Design review: a nanobody against a Hymenobacter ParB N-terminal domain-containing protein

A tyrosine near the target's N-terminus is the landmark of this site, approached by side chains from all three of the nanobody's CDR loops. It lies in an acidic loop, and the site continues across neighboring helices and loops. The target is a ParB N-terminal domain-containing protein from Hymenobacter, possibly a single domain of it. Every structure and binding effect described here comes from computation, and none has been measured.

Target sequence: MSDDYKIKWLKKPKKHDYKAATTYLSLLYKADLAKQMVKELEETSSSDFQAKDIFRASALPMLDTGNRYVEQEYNKITRGEKLAPLLLVRDSANTKVTIADGYHRLCAVYAVNEDAAIRCKIV

Starting nanobody sequence: DVQLVESGGGVVQPGGSLRLSCVASGYTSGINVTGWYRQAPGKEREKVAHITKLGFTVYADSAKGRFTISRDESKNTVYLQMNSLRPEDTAAYYCRAYIVSIQRGYWGQGTLVTVSS

This is the structural model for those sequences.
């Protein structure tokens, strides 16, 4: 069967996505602040940003589908499965955005469509 | 609309090599993904490899290490270099181009590859 490259988004992140974000943010911030950021992410509504802008704001490189986790997310796209929104945190002091969760999903979507809109929650 | 024309198929011995070409015409600037698929007699069509507009490649397990997909943008051509060919690679090979903005895929007519001693 031929692949379908339509990008579909879940309405909300999954519970484990918030846990992953907390773990990652706890490396960058004290645990109580990281937990507060994730609580705010849970309470905020979704926004859309272009993948290219998120890469530029985060200063992160694009990983290709040779990365196992990017490939896993890419396969979800080709099977028509919905992707969880990204979790983003503004780092205004450094004029950057931190991707607290969803970096591999971002890479997979961008590989399909460089002009893609990415569903996100951001604080 | 996009038109795709495959070429380069033929008969080769096991261990041989072939290079398939897929020339696109029409609205080629909108193509996001171009790939090669194959269908052996009595089997379902399966993906072999694809390349995205930005040059990222994906290979089926059966193709990894033996096949290479590439693109020459100036010629609107996508290639599949097939090395170390085996009898199980015998199939009709089809080019497919996909345009995300209109959610449409386009197929070529196919080119036949036969690997036999």
């Amino acid at each position: 069967m031929s692949d379908d490259y339509k990008i579909k988004w879940l309405k909300k992140p999954k519970k484990h996505d918030y846990k992953a974000a907390t773990t990652y943010l706890s490396l960058l911030y004290k645990a109580d602040l990281a937990k507060q950021m994730v609580k705010e992410l849970e309470e905020t509504s979704s926004s859309d940003f272009q993948a290219k802008d998120i890469f530029r704001a985060s200063a992160l490189p694009m990983l290709d589908t040779g990365n196992r986790y990017v490939e896993q997310e890419y396969n979800k796209i080709t099977r028509g499965e919905k992707l969880a929104p990204l979790l983003l945190v503004r780092d205004s002091a450094n004029t950057k955005v931190t991707i607290a969760d969803g970096y591999h999903r971002l890479c997979a979507v961008y590989a399909v469509n460089e002009d893609a809109a990415i569903r996100c929650k951001i604080v | 609309d996009v038109q795709l024309v495959e070429s380069g198929g033929g008969v080769v011995q096991p261990g041989g090599s072939l290079r398939l070409s897929c020339v696109a015409s029409g609205y080629t600037s909108g193509i996001n993904v171009t790939g090669w698929y194959r269908q052996a007699p009595g089997k379902e069509r399966e993906k072999v490899a694809h390349i995205t507009k930005l040059g990222f490649t994906v290979y089926a397990d059966s193709a990894k290490g033996r096949f290479t997909i590439s693109r020459d943008e100036s010629k609107n051509t996508v290639y599949l270099q097939m090395n170390s060919l085996r009898p199980e690679d015998t199939a009709a090979y089809y080019c497919r181009a996909y345009i995300v903005s209109i959610q449409r895929g386009y197929w070529g007519q196919g080119t036949l590859v036969t690997v036999s001693s």

Residues are numbered sequentially along each chain, without an antibody numbering scheme. The landmark tyrosine is target Y5, which in the starting model meets binder V33, H50 and Y98. Binder H50 also hydrogen-bonds to target Y74, while binder T52 and L54 lie against target A111 and Y110, respectively. All mutations are in the binder, and each variant is built on and compared with the current lead, initially the starting design.

Variant 1. The mutation is V to I at position 58, and its predicted effect is favorable for binding. This CDR2 residue rests against target Y74 both before and after. Isoleucine keeps valine's branched shape and adds a carbon, which plausibly covers the aromatic ring better. Elsewhere, binder K64 gains a salt bridge to target E71, while binder K47 loses its salt bridge to target D3 and binder H50 stops packing against target Y74, so the benefit may involve a wider adjustment. This variant becomes the current lead.

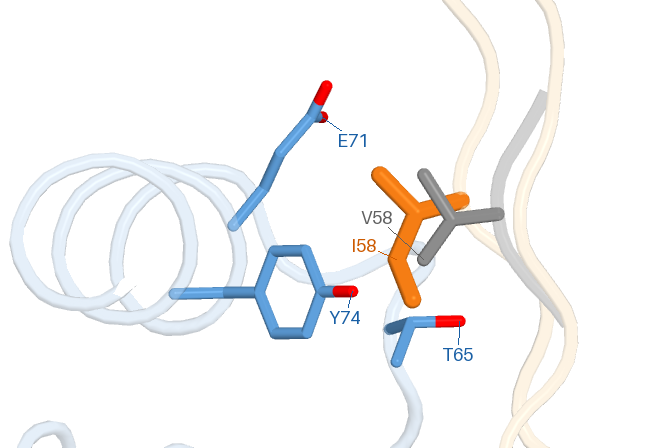
V to I at position 58 beside target T65, E71 and Y74, with the old side chain in gray, the new one in orange and target residues in blue. Throughout, dashed lines are the polar contacts of just the one model drawn; the text goes by what most predictions agree on, which may be fewer bonds.

Variant 2. Here the binder carries T to W at position 52 and Y to K at position 98, and is predicted to fall far short of the current lead. In CDR2, T52 sits against target A111 and hydrogen-bonds to its backbone; in CDR3, Y98 lies on target D4 and Y5. The variant cannot be placed reliably on the target. Tryptophan may be too large for the threonine's space, and lysine gives up an aromatic face, but their effects cannot be separated. Neither is kept.

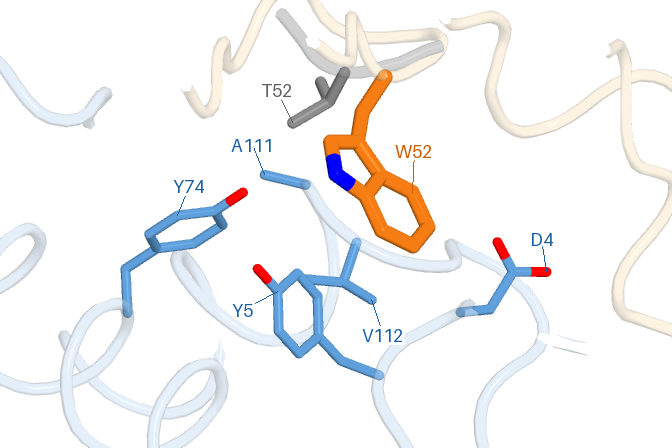
T to W at position 52, with target D4, Y5, Y74, A111 and V112.

Variant 3. The binder is altered by Y to R at position 98, and its predicted grip on the target loosens greatly. A positive charge might seem suited to target D3 and D4, yet no dependable binding arrangement emerges. The likely inference is that the ring lying against target D4 and Y5 matters more than a possible salt bridge. Tyrosine stays.

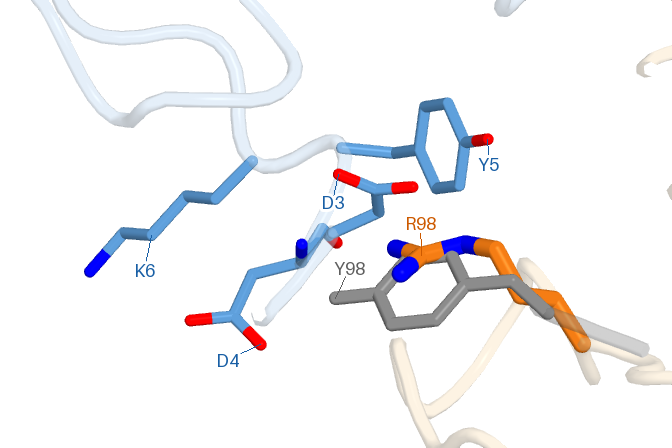
Y to R at position 98, laid onto the earlier design's pose, with target D3, D4, Y5 and K6.

Variant 4. With F to Y at position 56, modelled binding appears diminished. In the current lead, this CDR2 phenylalanine nestles among target M62, T65 and A111. Tyrosine keeps M62 and A111 but trades T65 for target D64. New contacts from binder R45 to target M1 and binder H50 to target Y5 do not make up the difference. The added hydroxyl may be awkward to accommodate in this partly nonpolar spot, and the mutation is dropped.

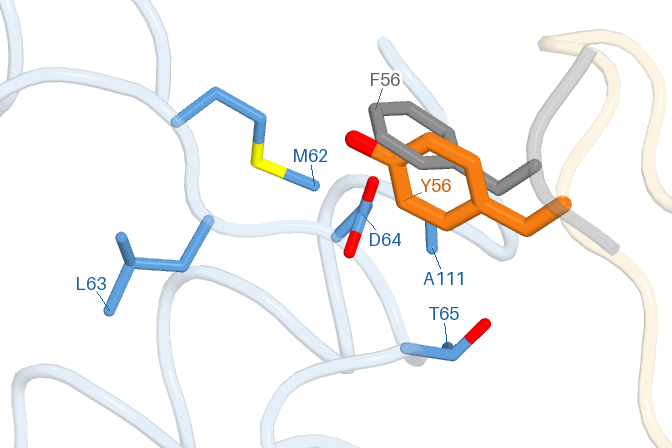
F to Y at position 56, with target M62, L63, D64, T65 and A111.

Variant 5. V to P at position 33 is paired with F to Y at position 56, and the computed verdict is a large loss. V33, in CDR1, normally touches target Y5, and the variant's position on the target is uncertain. Because the tyrosine alone costs less, proline probably adds damage, perhaps by constraining the backbone and removing its amide hydrogen. The current lead is unchanged.

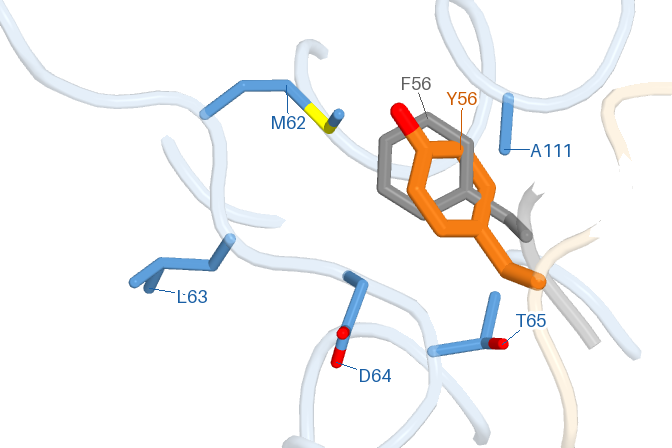
F to Y at position 56 in the double mutant, with target M62, L63, D64, T65 and A111.

Variant 6. The mutation is N to F at position 32, and the predicted effect is strongly unfavorable. This CDR1 asparagine hydrogen-bonds to the backbone of target V112. A phenyl side chain cannot make such a bond and needs more room, either of which could explain why the model finds no convincing complex. Asparagine is retained.

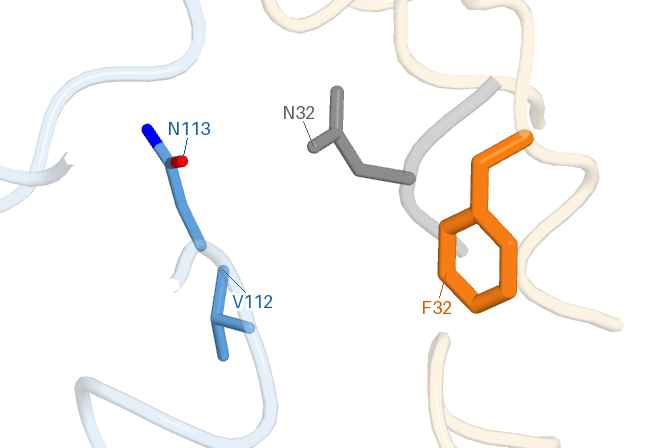
N to F at position 32, with target V112 and N113.

Variant 7. Carrying F to N at position 56 and I to L at position 58, the binder is predicted to underperform the current lead by a wide margin. Asparagine removes the ring from target M62, T65 and A111, while leucine moves the branch point of the side chain that meets target Y74. The new contacts cannot be read with confidence, and this pair alone does not show which mutation is responsible. Both are discarded.

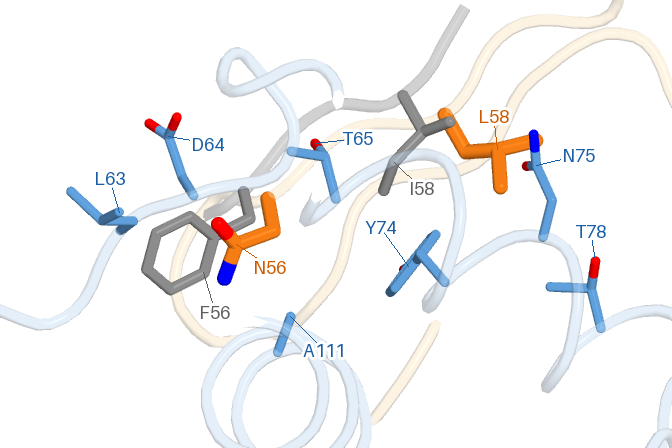
F to N at position 56 and I to L at position 58, with target L63, D64, T65, Y74, N75, T78 and A111.

Variant 8. CDR3 is altered by R to T at position 96 and V to N at position 100, and the expected grip is much looser. R96 only grazes target D4 and Y5 in the current lead, while V100 leans on target N113. The variant has no well-defined placement. Losing a positive charge near the acidic loop could matter, as could making position 100 polar, but neither is tested alone. Neither is carried forward.

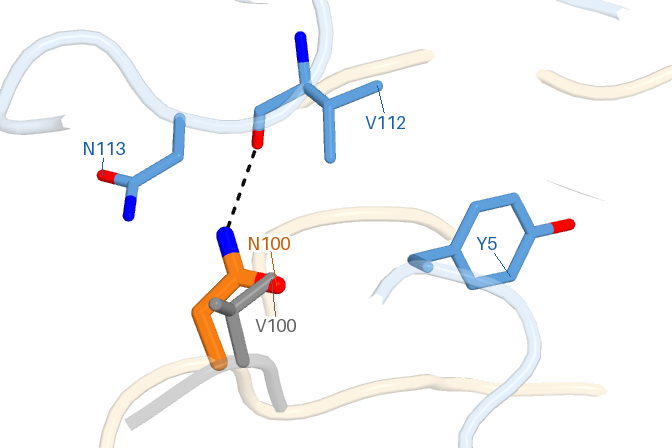
V to N at position 100, with target Y5, V112 and N113.

Variant 9. In the presence of F to G at position 56, predicted binding appears sharply diminished. Glycine leaves no side chain to fill the space among target M62, T65 and A111, and it may make CDR2 more flexible. The model no longer settles on a binding mode, consistent with the ring acting as an anchor. Phenylalanine stays.

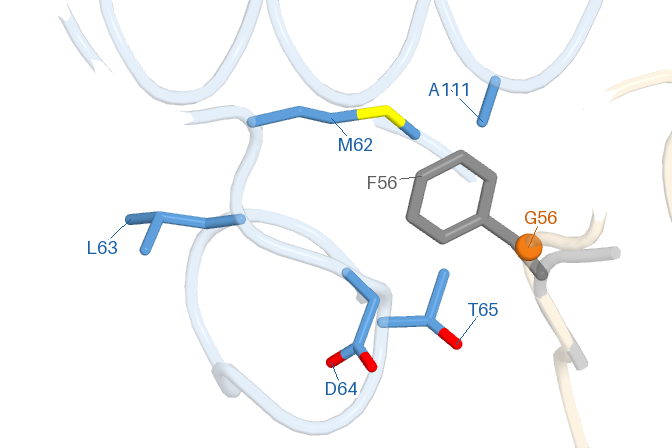
F to G at position 56, with target M62, L63, D64, T65 and A111.

Variant 10. F to W at position 56 draws a computed verdict of a large loss. Tryptophan is aromatic too, but no trustworthy arrangement replaces the phenylalanine's contacts with target M62, T65 and A111. Taken with the tyrosine result, this suggests a space with little tolerance for extra bulk or polar atoms on the ring. The mutation is set aside.

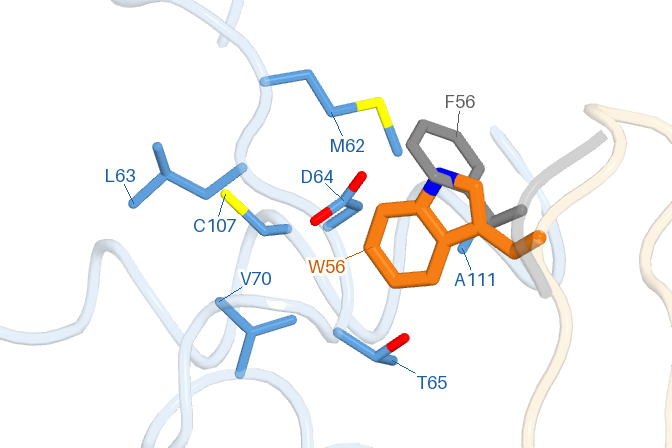
F to W at position 56, with target M62, L63, D64, T65, V70, C107 and A111.

Variant 11. The mutation is F to N at position 56, now alone, and it is predicted to be strongly unfavorable. A short polar amide is presumably a poor substitute for a ring against target M62 and A111, and the docking is again unresolved. This mutation is enough to account for the loss in variant 7, which leaves the effect of leucine at position 58 unknown. The current lead stands.

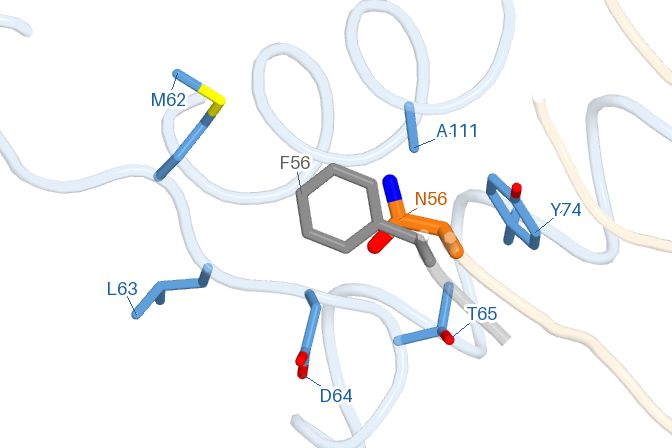
F to N at position 56, with target M62, L63, D64, T65, Y74 and A111.

Variant 12. This binder carries N to V at position 32 and L to F at position 54, and is predicted to bind far less well than the current lead. Valine's side chain cannot reproduce the hydrogen bond to the backbone of target V112. Phenylalanine brings a larger, stiffer group to the CDR2 position that touches target Y110. With no credible model of the complex, either could be at fault, and both are dropped.

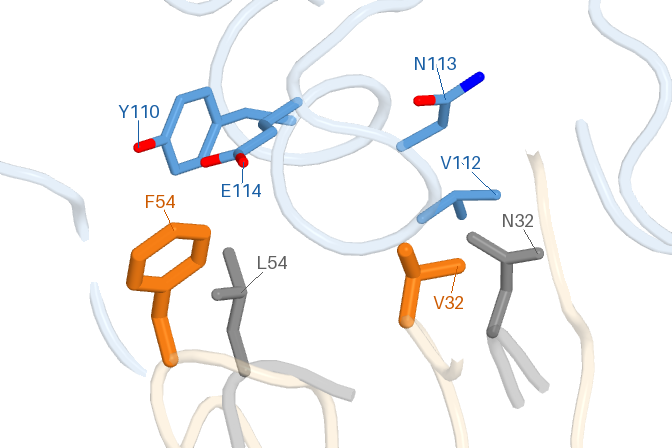
L to F at position 54 and N to V at position 32, with target Y110, V112, N113 and E114.

Variant 13. The binder is altered by V to M at position 33, which greatly loosens its modelled grip. Valine offers a compact surface to target Y5, whereas methionine is longer and more flexible, and its contacts cannot be established. Along with the proline variant, this suggests that the position needs valine's shape as well as its nonpolar character. Valine is retained.

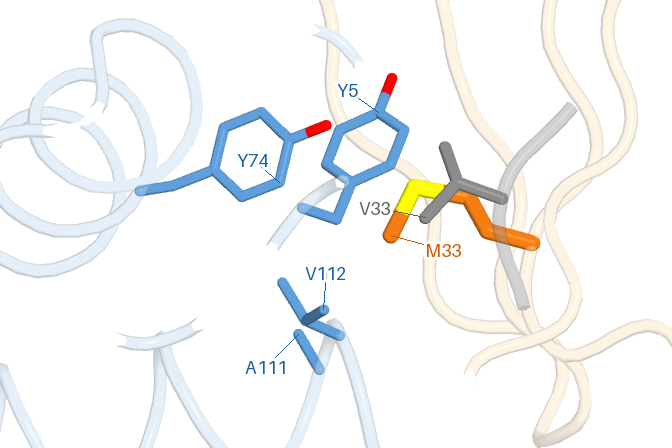
V to M at position 33, with target Y5, Y74, A111 and V112.

Variant 14. With N to V at position 32 and Y to F at position 98, computed binding appears greatly diminished, and the binder's orientation is uncertain. Phenylalanine preserves the ring that faces target D4 and Y5, while valine removes the amide that bonds to target V112. Position 32 is the likelier cause given variant 6, although this pair does not prove it. The variant is not adopted.

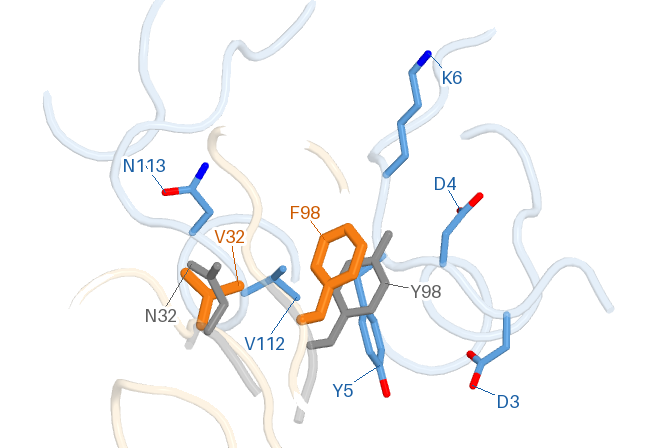
Y to F at position 98 and N to V at position 32, with target D3, D4, Y5, K6, V112 and N113.

Variant 15. T to I at position 57 is paired with Y to F at position 98, and the computed verdict is a gain. In CDR2, T57 only brushes target T65, whereas I57 packs against it. F98 keeps the tyrosine's contacts with target D4 and Y5, so the hydroxyl seems dispensable here, which points further toward the valine in variant 14. The closer fit at position 57 is a plausible benefit, but neither mutation can be credited alone. Both enter the current lead.

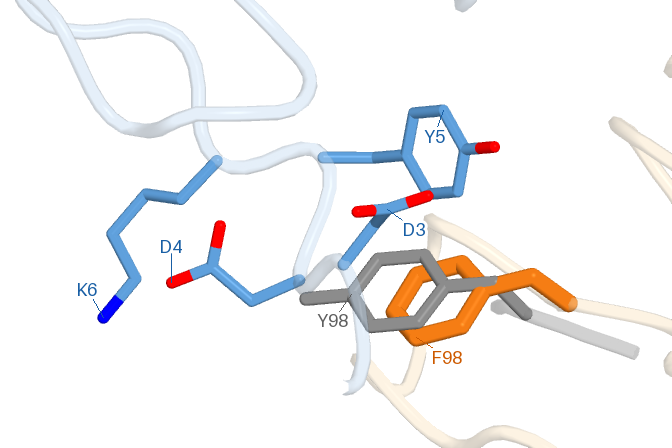
Y to F at position 98, with target D3, D4, Y5 and K6.

Variant 16. The mutation is L to I at position 54, and its predicted effect is favorable. Leucine touches target Y110; isoleucine keeps that contact and also reaches target M62 and A111. The two side chains are the same size, so branching nearer the backbone probably fits this nonpolar patch better, next to where binder F56 rests. This variant becomes the current lead.

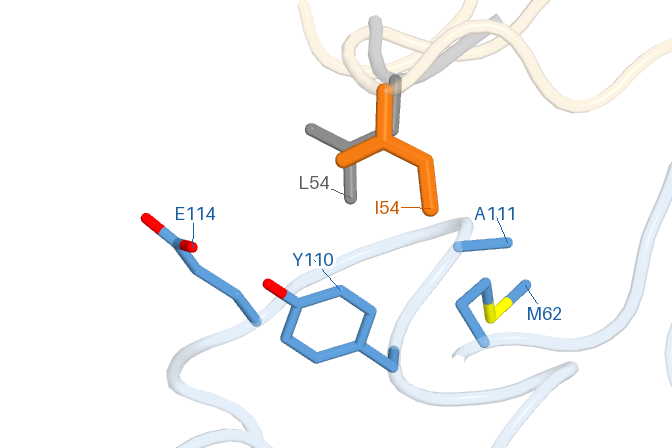
L to I at position 54, with target M62, Y110, A111 and E114.

Variant 17. Carrying N to L at position 32, the binder is predicted to trail the current lead by far. Leucine lies against target N113, but the hydrogen bond to the backbone of target V112 is gone, and binder I54 loses touch with target M62. Since leucine is close to asparagine in size, the missing polar group is a likelier explanation than bulk, and it fits the phenylalanine and valine variants too. Asparagine stays.

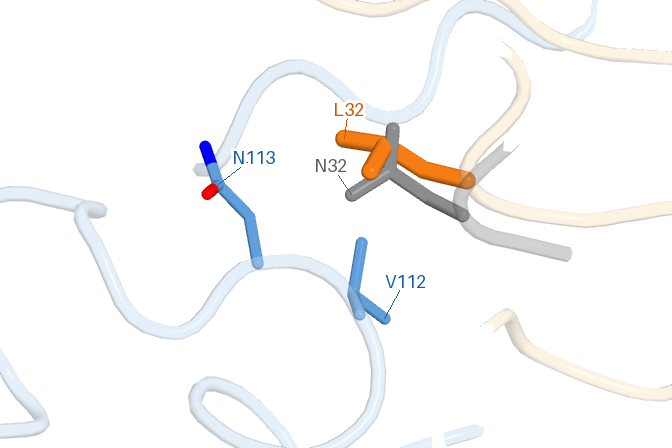
N to L at position 32, with target V112 and N113.

The best design overall is variant 16, which carries L to I at position 54, T to I at position 57, V to I at position 58 and Y to F at position 98. It is predicted to bind far better than the starting design, although its modelled interface is only moderately confident.

Final nanobody sequence: DVQLVESGGGVVQPGGSLRLSCVASGYTSGINVTGWYRQAPGKEREKVAHITKIGFIIYADSAKGRFTISRDESKNTVYLQMNSLRPEDTAAYYCRAFIVSIQRGYWGQGTLVTVSS

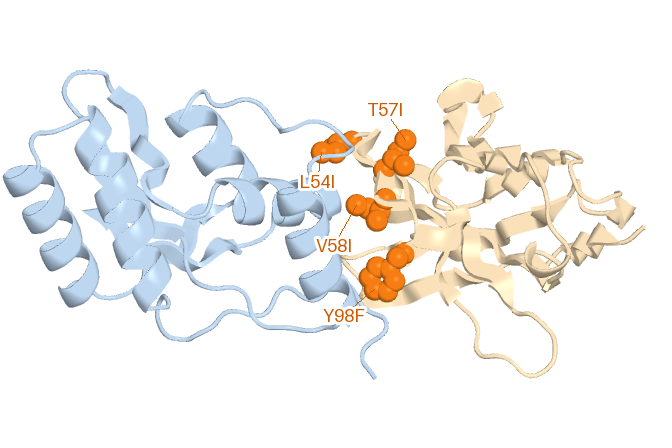
The whole final complex, with the target in pale blue, the binder in pale orange and the side chains that differ from the start as orange spheres.

Against this target, the predictions favor a closely fitted nonpolar CDR2. Binder F56 is its center, meeting target M62, D64, T65, V70, E71 and A111 in the final model. Isoleucine suits the positions around it: 54 against target M62, Y110 and A111, 58 against target E71 and Y74, and, on less direct evidence, 57 against target T65. At target Y5, the predictions favor a compact valine at binder position 33 and an aromatic ring at 98.

Polar contacts complete the modelled interface. The best supported is the hydrogen bond from binder N32 to the backbone of target V112. Binder T52 and R96 bond to the backbones of target A111 and D3, respectively, binder H50 bonds to target Y5 and Y74, and binder K64 pairs with target E71, though none of these is tested in isolation. The predictions argue against nonpolar replacements at binder position 32, methionine or proline at 33, a positive charge at 98, and smaller, larger or more polar side chains at 56. What they favor is modest refinement of nonpolar shape that leaves the backbone hydrogen bonds intact.